Interviewer: The target is a Nudix hydrolase domain-containing protein from Bacillales: MTRQKNIVYNVLLNETRDQVLMVKNIGPSYSYYTLPGGTVEAGETLPEAAVREAKEETGYDVAVGELLHVSEAFFPQVDEHCLFFFFQSEIRGGELGTMFPDEIEEISWVTISDAVQFMNLSKEYEQILTTQQTIPYVFNGQITH

The starting minibinder is: SYRDYLDDPKFQEAADPVQRFGRHYKAGETRDTAYALFLDMNEVAKHAGFELSDVLALVAARQ

Modelled complex:
């Protein structure tokens, strides 16, 4: 009965590495900040979803690197099990702008400390985002045995 | 206690999106993830002067 969702986020640092790019989403009640990202769709790899979401939400073309973090949560109110994949990503092109202006109010650079607070993440996320220590992501293709 | 909050209009403000969260999400009325909607609920709770965890617990006990 519990539905599984995979969510990807792009961690995009500015040049001085003290800020991350965030989107301010228009919510049902209040606006809320997230990293650029969202739900992985059927047929997508995790990096493909991360590239798509960054383009749709921010207008930037991103290169998706390795994993910074994976976290897991249950949302019992909606019977959902979520895995969150945080990728080290880099802006390689595109122009700032969202394809969803009715859903995204603002795109802005936010300090790492504020980003962690805005996403209600635990305090160790400040170190994770600051140090940028990665683990490998490997896509093994389709295995048809 | 649960009863102390039933007539509190600030609590009702905080509790309203918690109940709507399941309805909006199940009906497909939003493209947001469950986590993103949780963040919206957290903003409402803070604005009303409550911790979201307390609101969730009290709403669950009411039902």
């Amino acid at each position: 009965m519990t539905r599984q969702k995979n969510i990807v986020y792009n961690v995009l640092l500015n040049e001085t590495r003290d800020q991350v790019l965030m989107v301010k989403n228009i919510g049902p009640s209040y606006s809320y900040y997230t990293l650029p990202g969202g739900t992985v769709e059927a047929g997508e790899t995790l990096p493909e979803a991360a590239v798509r979401e960054a383009k749709e939400e921010t207008g930037y073309d991103v290169a998706v690197g390795e994993l910074l973090h994976v976290s897991e949560a249950f949302f019992p109110q909606v019977d959902e099990h979520c895995l969150f994949f945080f990728f080290q990503s880099e802006i390689r092109g595109g122009e700032l702008g969202t394809m969803f202006p009715d859903e995204i109010e603002e795109i802005s650079w936010v300090t790492i400390s504020d980003a962690v607070q805005f996403m209600n993440l635990s305090k160790e996320y400040e170190q994770i985002l600051t140090t940028q220590q990665t683990i490998p992501y490997v896509f093994n293709g389709q295995i048809t045995h | 206690s649960y009863r102390d909050y039933l007539d509190d209009p600030k609590f009702q403000e905080a509790a309203d999106p918690v109940q709507r969260f399941g309805r909006h999400y199940k009906a497909g009325e939003t493209r947001d993830t469950a986590y993103a909607l949780f963040l919206d609920m957290n903003e409402v709770a803070k604005h009303a002067g409550f911790e979201l965890s307390d609101v969730l617990a009290l709403v669950a006990a009411r039902q």

Designer: Every structure and binding effect here is computed rather than measured.

Interviewer: Does changing the binder's P to T at position 17 and D to Q at position 32 undermine the starting design?

Designer: No, predicted binding improves, making this the running best. The start has no reliable pose, but now Q32 hydrogen-bonds to target Y32 and T17 grazes target S29. Either substitution could be responsible.

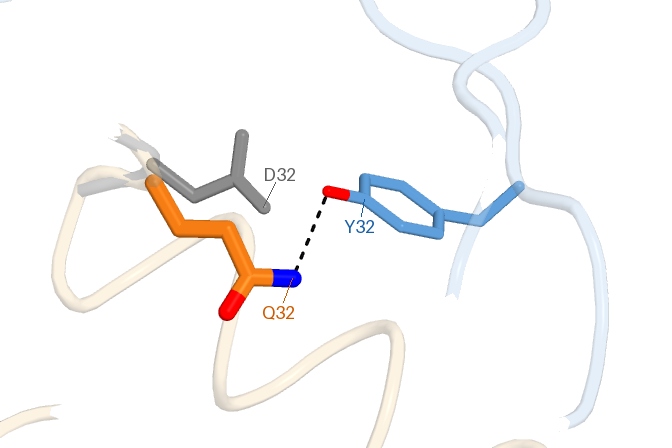
D to Q at position 32 beside target Y32, with the old side chain gray, the new one orange and the target blue. Only one of the repeated predictions is pictured each time, with dashes for its possible hydrogen bonds; the text goes by what most predictions agree on, which may be fewer bonds.

Interviewer: Say whether L to F at position 39 with V to A at position 44 raises binding.

Designer: It lowers predicted binding. L39 lay against target Y32 and M119, and V44 against target Y30. Enlarging one and trimming the other may spoil that fit, but the variant cannot be placed confidently.

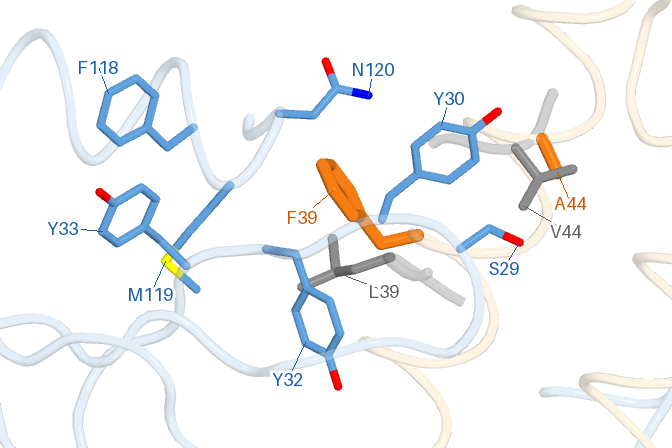
L to F at position 39 and V to A at position 44, near target Y30, Y32 and M119.

Interviewer: Does the design with F to Y at position 21 and F to R at position 38 gain or lose affinity?

Designer: It loses much of its predicted affinity. The phenylalanines rested on target P28 and F75, respectively. With no dependable pose for the variant, the cause is unclear.

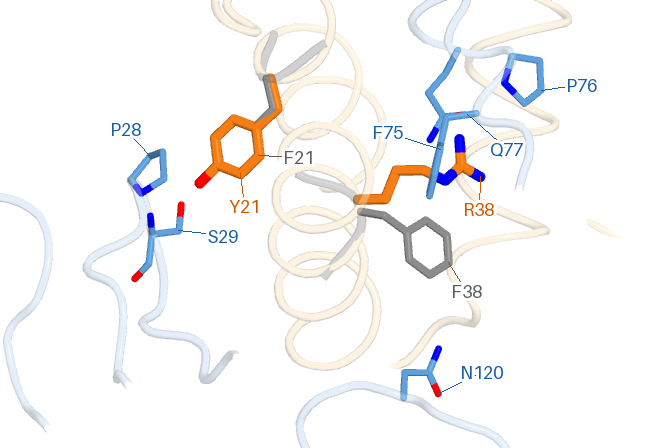
F to Y at position 21 and F to R at position 38, laid onto the earlier pose near target P28 and F75.

Interviewer: Do Y to F at position 35 and A to E at position 36 undermine what the running best does well?

Designer: No, they are predicted to build on it, and both carry forward. F35 gives up a hydrogen bond to the target's M119 backbone but keeps the nonpolar contacts with F75, F84 and M119. Binder E36 meets target Y32, as alanine did, so the contacts leave the gain unexplained.

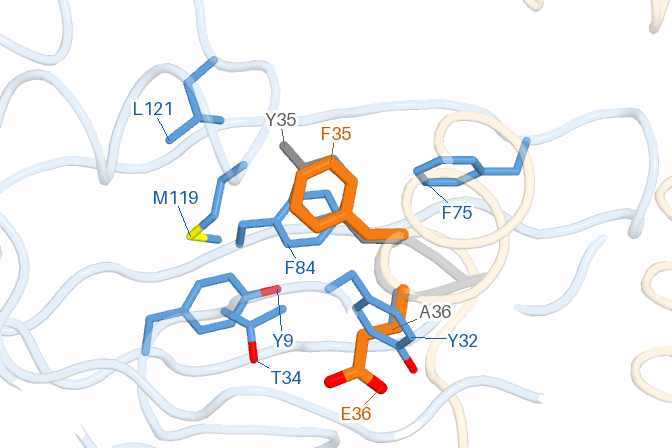
Y to F at position 35 and A to E at position 36, with target Y32, F75, F84 and M119.

Interviewer: Say whether Q to Y at position 32 with F to V at position 35 raises binding.

Designer: No, modelled binding falls sharply. The new tyrosine hydrogen-bonds to the target's I26 backbone instead of its Y32. Valine keeps target F84 but loses F75 and M119, perhaps leaving that patch underfilled.

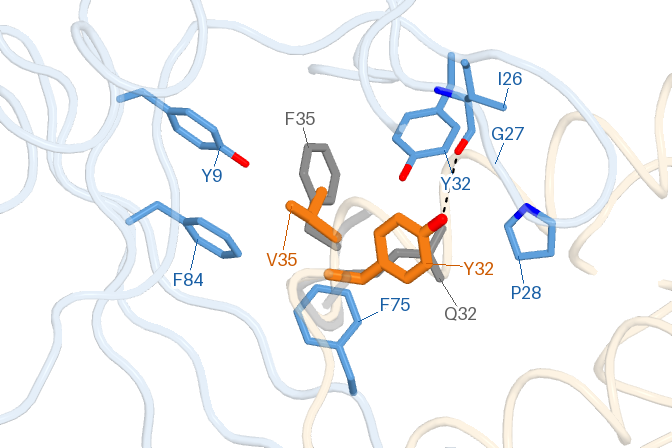
Q to Y at position 32 and F to V at position 35, with target I26, Y32, F75 and F84.

Interviewer: Does D to Q at position 40 gain or lose affinity?

Designer: Neither; predicted affinity is conserved, and D40 stays. Glutamine keeps the contact with target Y32 and adds P28, suggesting the negative charge is dispensable in this design.

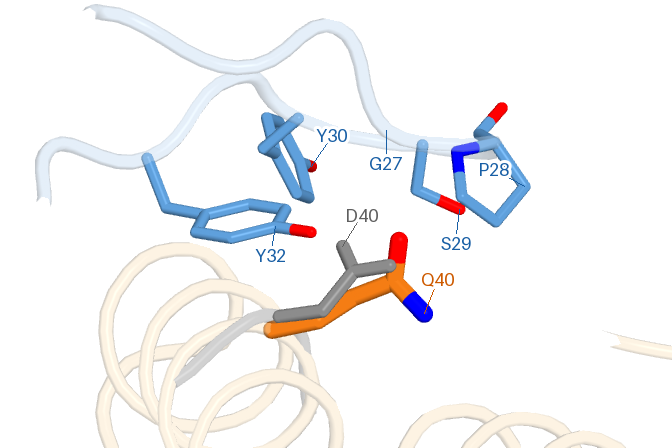
D to Q at position 40, near target P28 and Y32.

Interviewer: Do A to I at position 34 and L to F at position 39 undermine the running best?

Designer: Yes, severely, in the prediction. I34 trades target E80 for C82 and F84, F39 loses target M119, and binder F35 leaves target F75. The added bulk may unseat the binder's third helix.

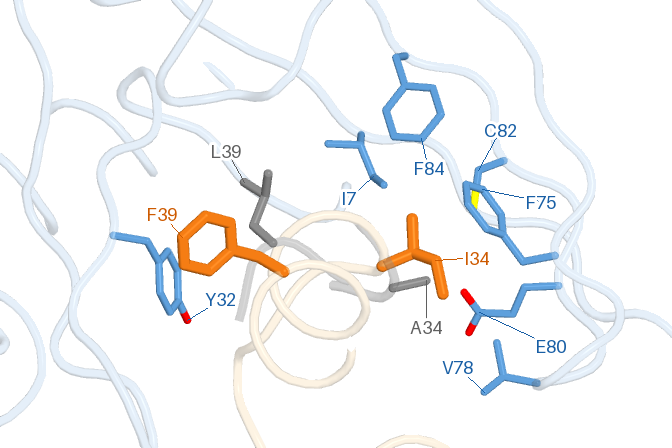
A to I at position 34 and L to F at position 39, with target Y32, F75, C82 and F84.

Interviewer: Say whether E to I at position 36 with V to L at position 44 raises binding.

Designer: It doesn't; computed binding drops. I36 adds contact with target N25 and L44 with target S29, but binder Q32 and K26 lose their hydrogen bonds to target Y32 and Q77 and take other partners. The rearrangement seems a poor trade.

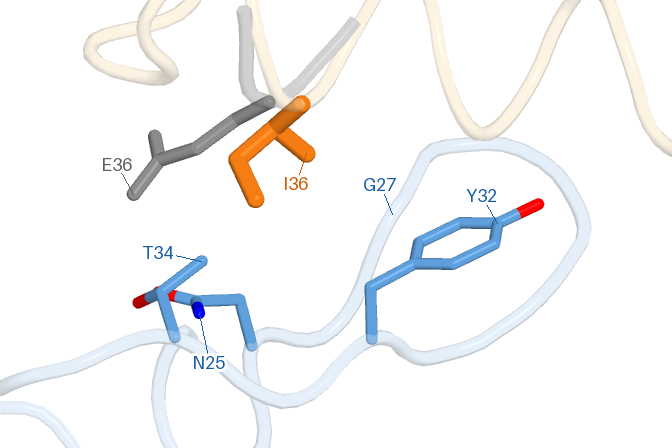
E to I at position 36, near target N25 and Y32.

Interviewer: Explain whether F to D at position 38 with V to S at position 44 gains or loses affinity.

Designer: Expected affinity holds level, so the running best stands. D38 keeps target F75 but loses Q77, and S44 only brushes target Y30. New contacts may compensate: binder L39 meets target N120, and binder H47 hydrogen-bonds to target Y30.

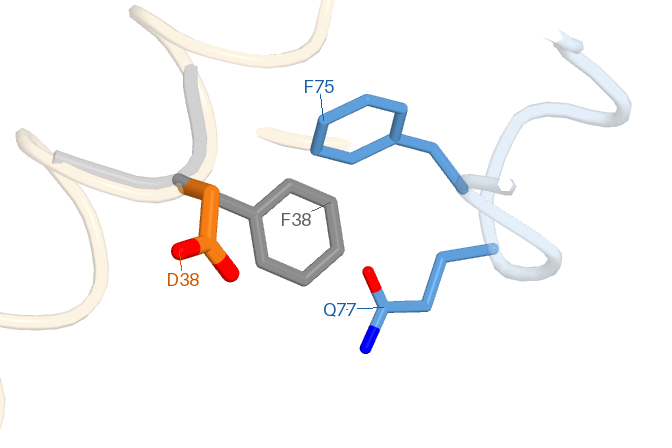
F to D at position 38, beside target F75 and Q77.

Interviewer: Do A to M at position 34 and F to M at position 35 undermine the running best?

Designer: Yes, predicted binding is far weaker. A34 sat against target F75 and E80, and F35 against target F75, F84 and M119. Flexible methionines may fit there poorly, though no trustworthy pose emerges to show how.

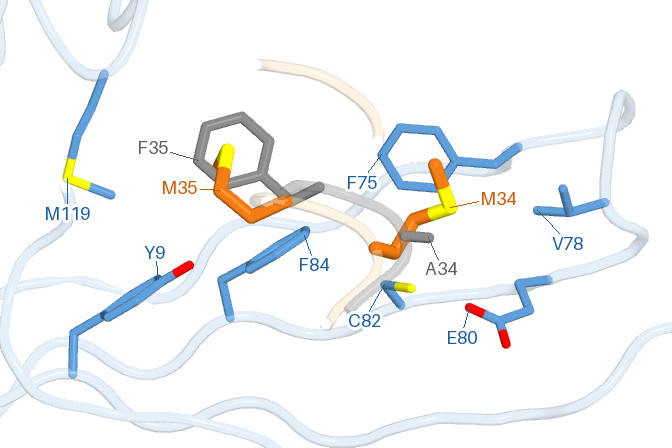
A to M at position 34 and F to M at position 35, near target F75, E80, F84 and M119.

Interviewer: Say whether G to I at position 22 raises binding.

Designer: It does in the prediction, and I22 joins the running best. Glycine scarcely reached target V78, whereas isoleucine has a side chain to lay against target Q77. That packing plausibly outweighs the lost hydrogen bond from binder K26 to the Q77 backbone.

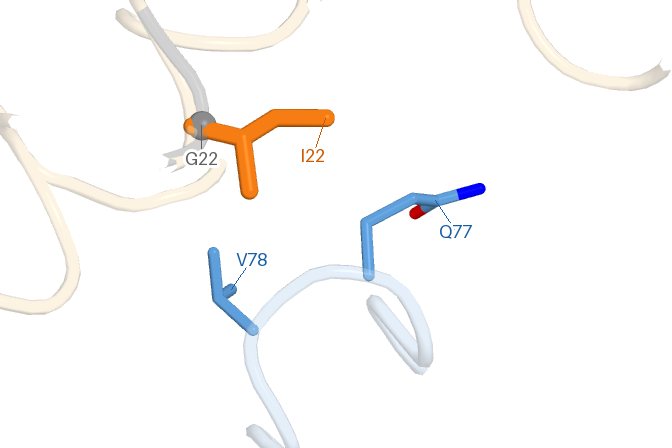
G to I at position 22, beside target Q77 and V78.

Interviewer: Does E to L at position 36 gain or lose affinity?

Designer: It loses a great deal of predicted affinity. Leucine leaves target Y32 for N25 and T34. As the only substitution, it suggests that lying against Y32, or having a polar tip here, matters.

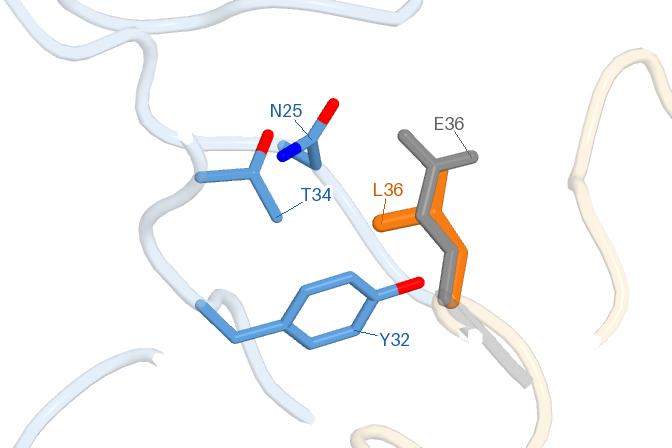
E to L at position 36, among target N25, Y32 and T34.

Interviewer: Do F to L at position 21, H to M at position 24 and F to Q at position 35 undermine the running best?

Designer: No, they improve its modelled binding, and all carry forward. L21 touches the target loop at P28 and S29, and M24 reaches P28 where histidine had no steady partner. Q35 gives up target F75 and M119, keeps F84 and hydrogen-bonds to Y9, whose hydroxyl suits an amide. Binder D40 and K26 also gain hydrogen bonds to the target backbone, while I22 leaves target Q77. No single substitution can take the credit.

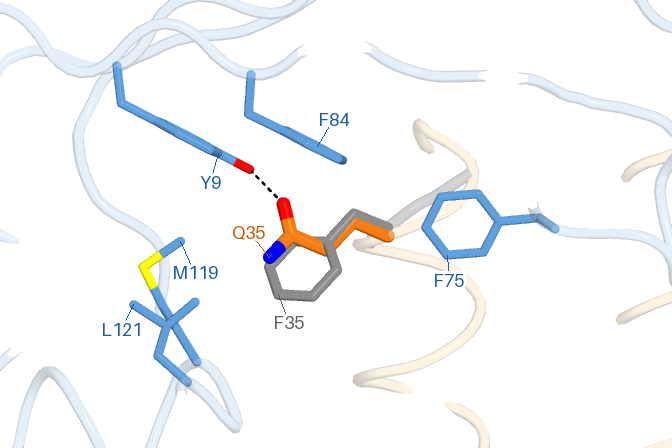
F to Q at position 35, with target Y9, F75, F84 and M119.

Interviewer: Say whether M to Y at position 24, K to Y at position 26 and E to D at position 43 raise binding.

Designer: They lower predicted binding greatly. D43 gains hydrogen bonds to target S29 and Y30, and Y26 bonds to the target backbone at V78 instead of Q77. But binder positions 21 and 24 come off target P28, and Q32 loses its bond to target Y32. The new bonds apparently come with a poorer pose.

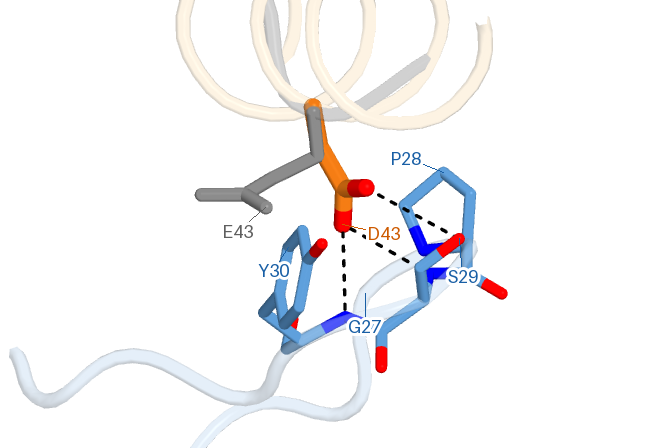
E to D at position 43 near target S29 and Y30, with the old binder laid onto the new pose.

Interviewer: Does L to Y at position 21 with D to L at position 40 gain or lose affinity?

Designer: It loses predicted affinity. Y21 adds a hydrogen bond to target S29, but leucine cannot replace aspartate's bonds to the target's S29 and Y30 backbone, and binder M24 slips off target P28. The grip on that loop probably loosens.

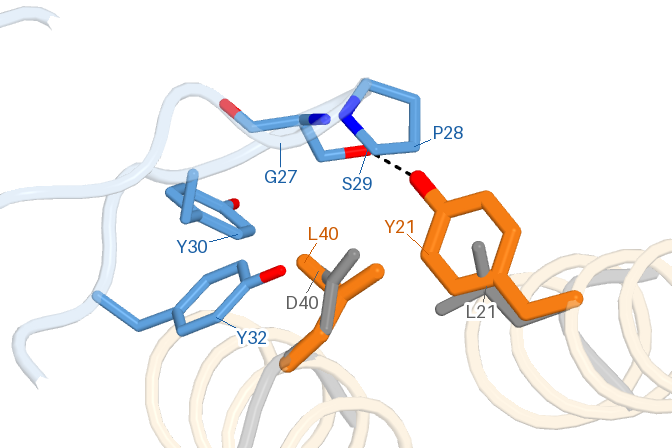
L to Y at position 21 and D to L at position 40, along target P28, S29 and Y30.

Interviewer: Do A to L at position 34, F to Y at position 38 and L to I at position 39 undermine the running best?

Designer: Yes, the computed loss is large. L34 reaches target C82, Y38 only skims target F75, and I39 keeps leucine's partners. Binder Q35 switches its hydrogen bond from target Y9 to the M119 backbone, possibly displaced by its larger neighbour.

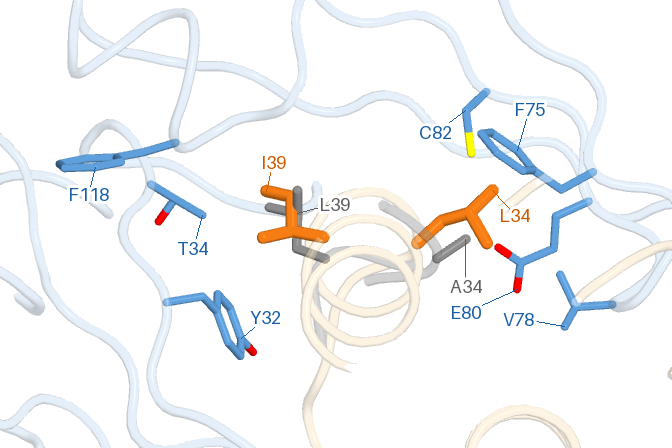
A to L at position 34 and L to I at position 39, with target Y32, F75 and C82.

Interviewer: Say whether E to L at position 36 with D to K at position 40 raises binding.

Designer: No, expected binding falls steeply. L36 again leaves target Y32, and K40 bonds to the target backbone at I26 instead of S29 and Y30. Leucine alone was already costly, so lysine's share is uncertain.

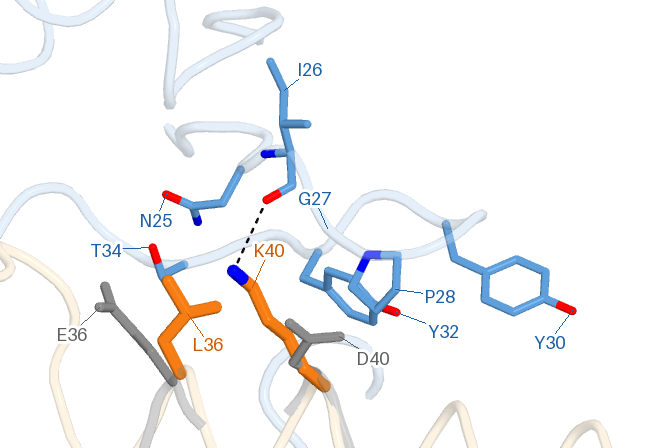
E to L at position 36 and D to K at position 40, with target N25, I26, Y30 and Y32.

Interviewer: Explain whether K to Q at position 26 with T to L at position 33 gains or loses affinity.

Designer: It loses modelled affinity. Q26 keeps the bond to the target's Q77 backbone but lacks lysine's charge and its contact with target V78. L33 meets target I7 as threonine did. Either substitution could carry the cost.

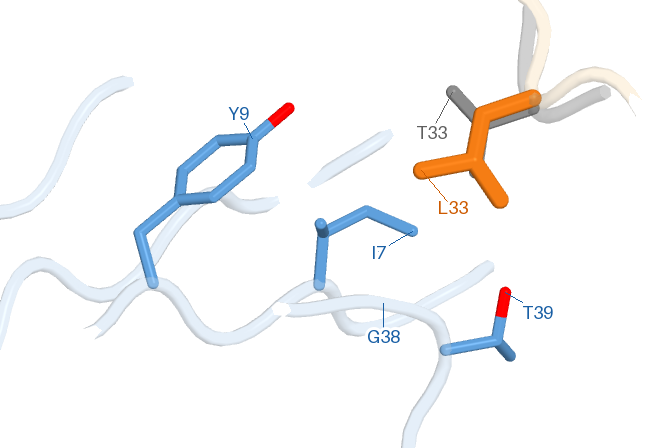
T to L at position 33, near target I7 and Y9.

Interviewer: Does V to N at position 44 undermine the running best?

Designer: Yes, predicted binding weakens. Asparagine stays against target Y30 and even adds a hydrogen bond to S29, so the contacts don't explain the loss. Stripping water from its amide may cost more than the bond repays.

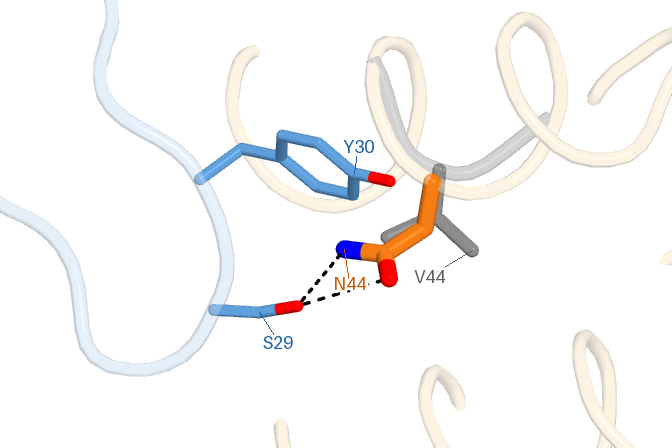
V to N at position 44, beside target S29 and Y30.

Interviewer: Which design is best overall?

Designer: This one: SYRDYLDDPKFQEAADTVQRLIRMYKAGETRQTAQELFLDMNEVAKHAGFELSDVLALVAARQ

It carries T17, L21, I22, M24, Q32, Q35 and E36. It is predicted to bind far better than the start, with a confidently modelled interface.

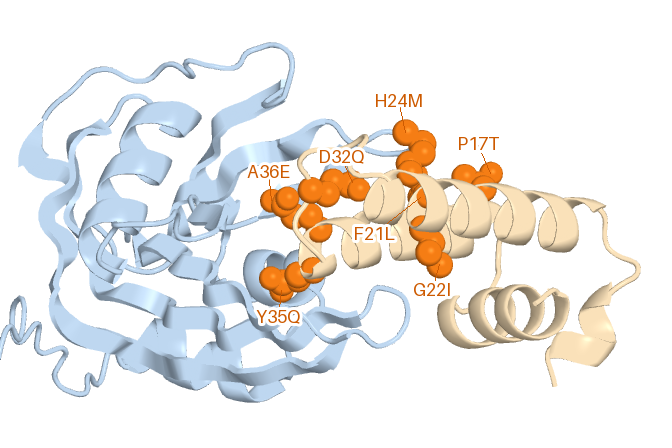
The whole final complex, with the target pale blue, the binder pale orange and side chains that differ from the start as orange spheres.

Interviewer: What does this target want from a binder?

Designer: The predictions favor a close hold on the target's P28 to Y32 stretch. Nonpolar binder L21 and M24 cover target P28, and binder D40 hydrogen-bonds to the loop's backbone, though glutamine served equally in an earlier design. Binder E43, V44 and H47 lie around target Y30. Target Y32 takes a hydrogen bond from binder Q32 and packing from E36 and L39.

On the neighbouring strands, they favor a small binder A34 against target F75, alongside binder F38, and an amide at position 35 that reaches target Y9 and F84. Isoleucine is preferred to glycine at binder position 22, although its contact does not persist. Binder Y25 and K26 hold the target's Q77 to E80 stretch, and binder R31 forms a salt bridge with target E103.

The clearest things to avoid in the binder are leucine at 36 and asparagine at 44, each unfavorable alone. Larger residues at 34 and replacements for L39 also fare poorly, though always with other substitutions. Extra contacts often accompany weaker predicted binding when they displace existing ones.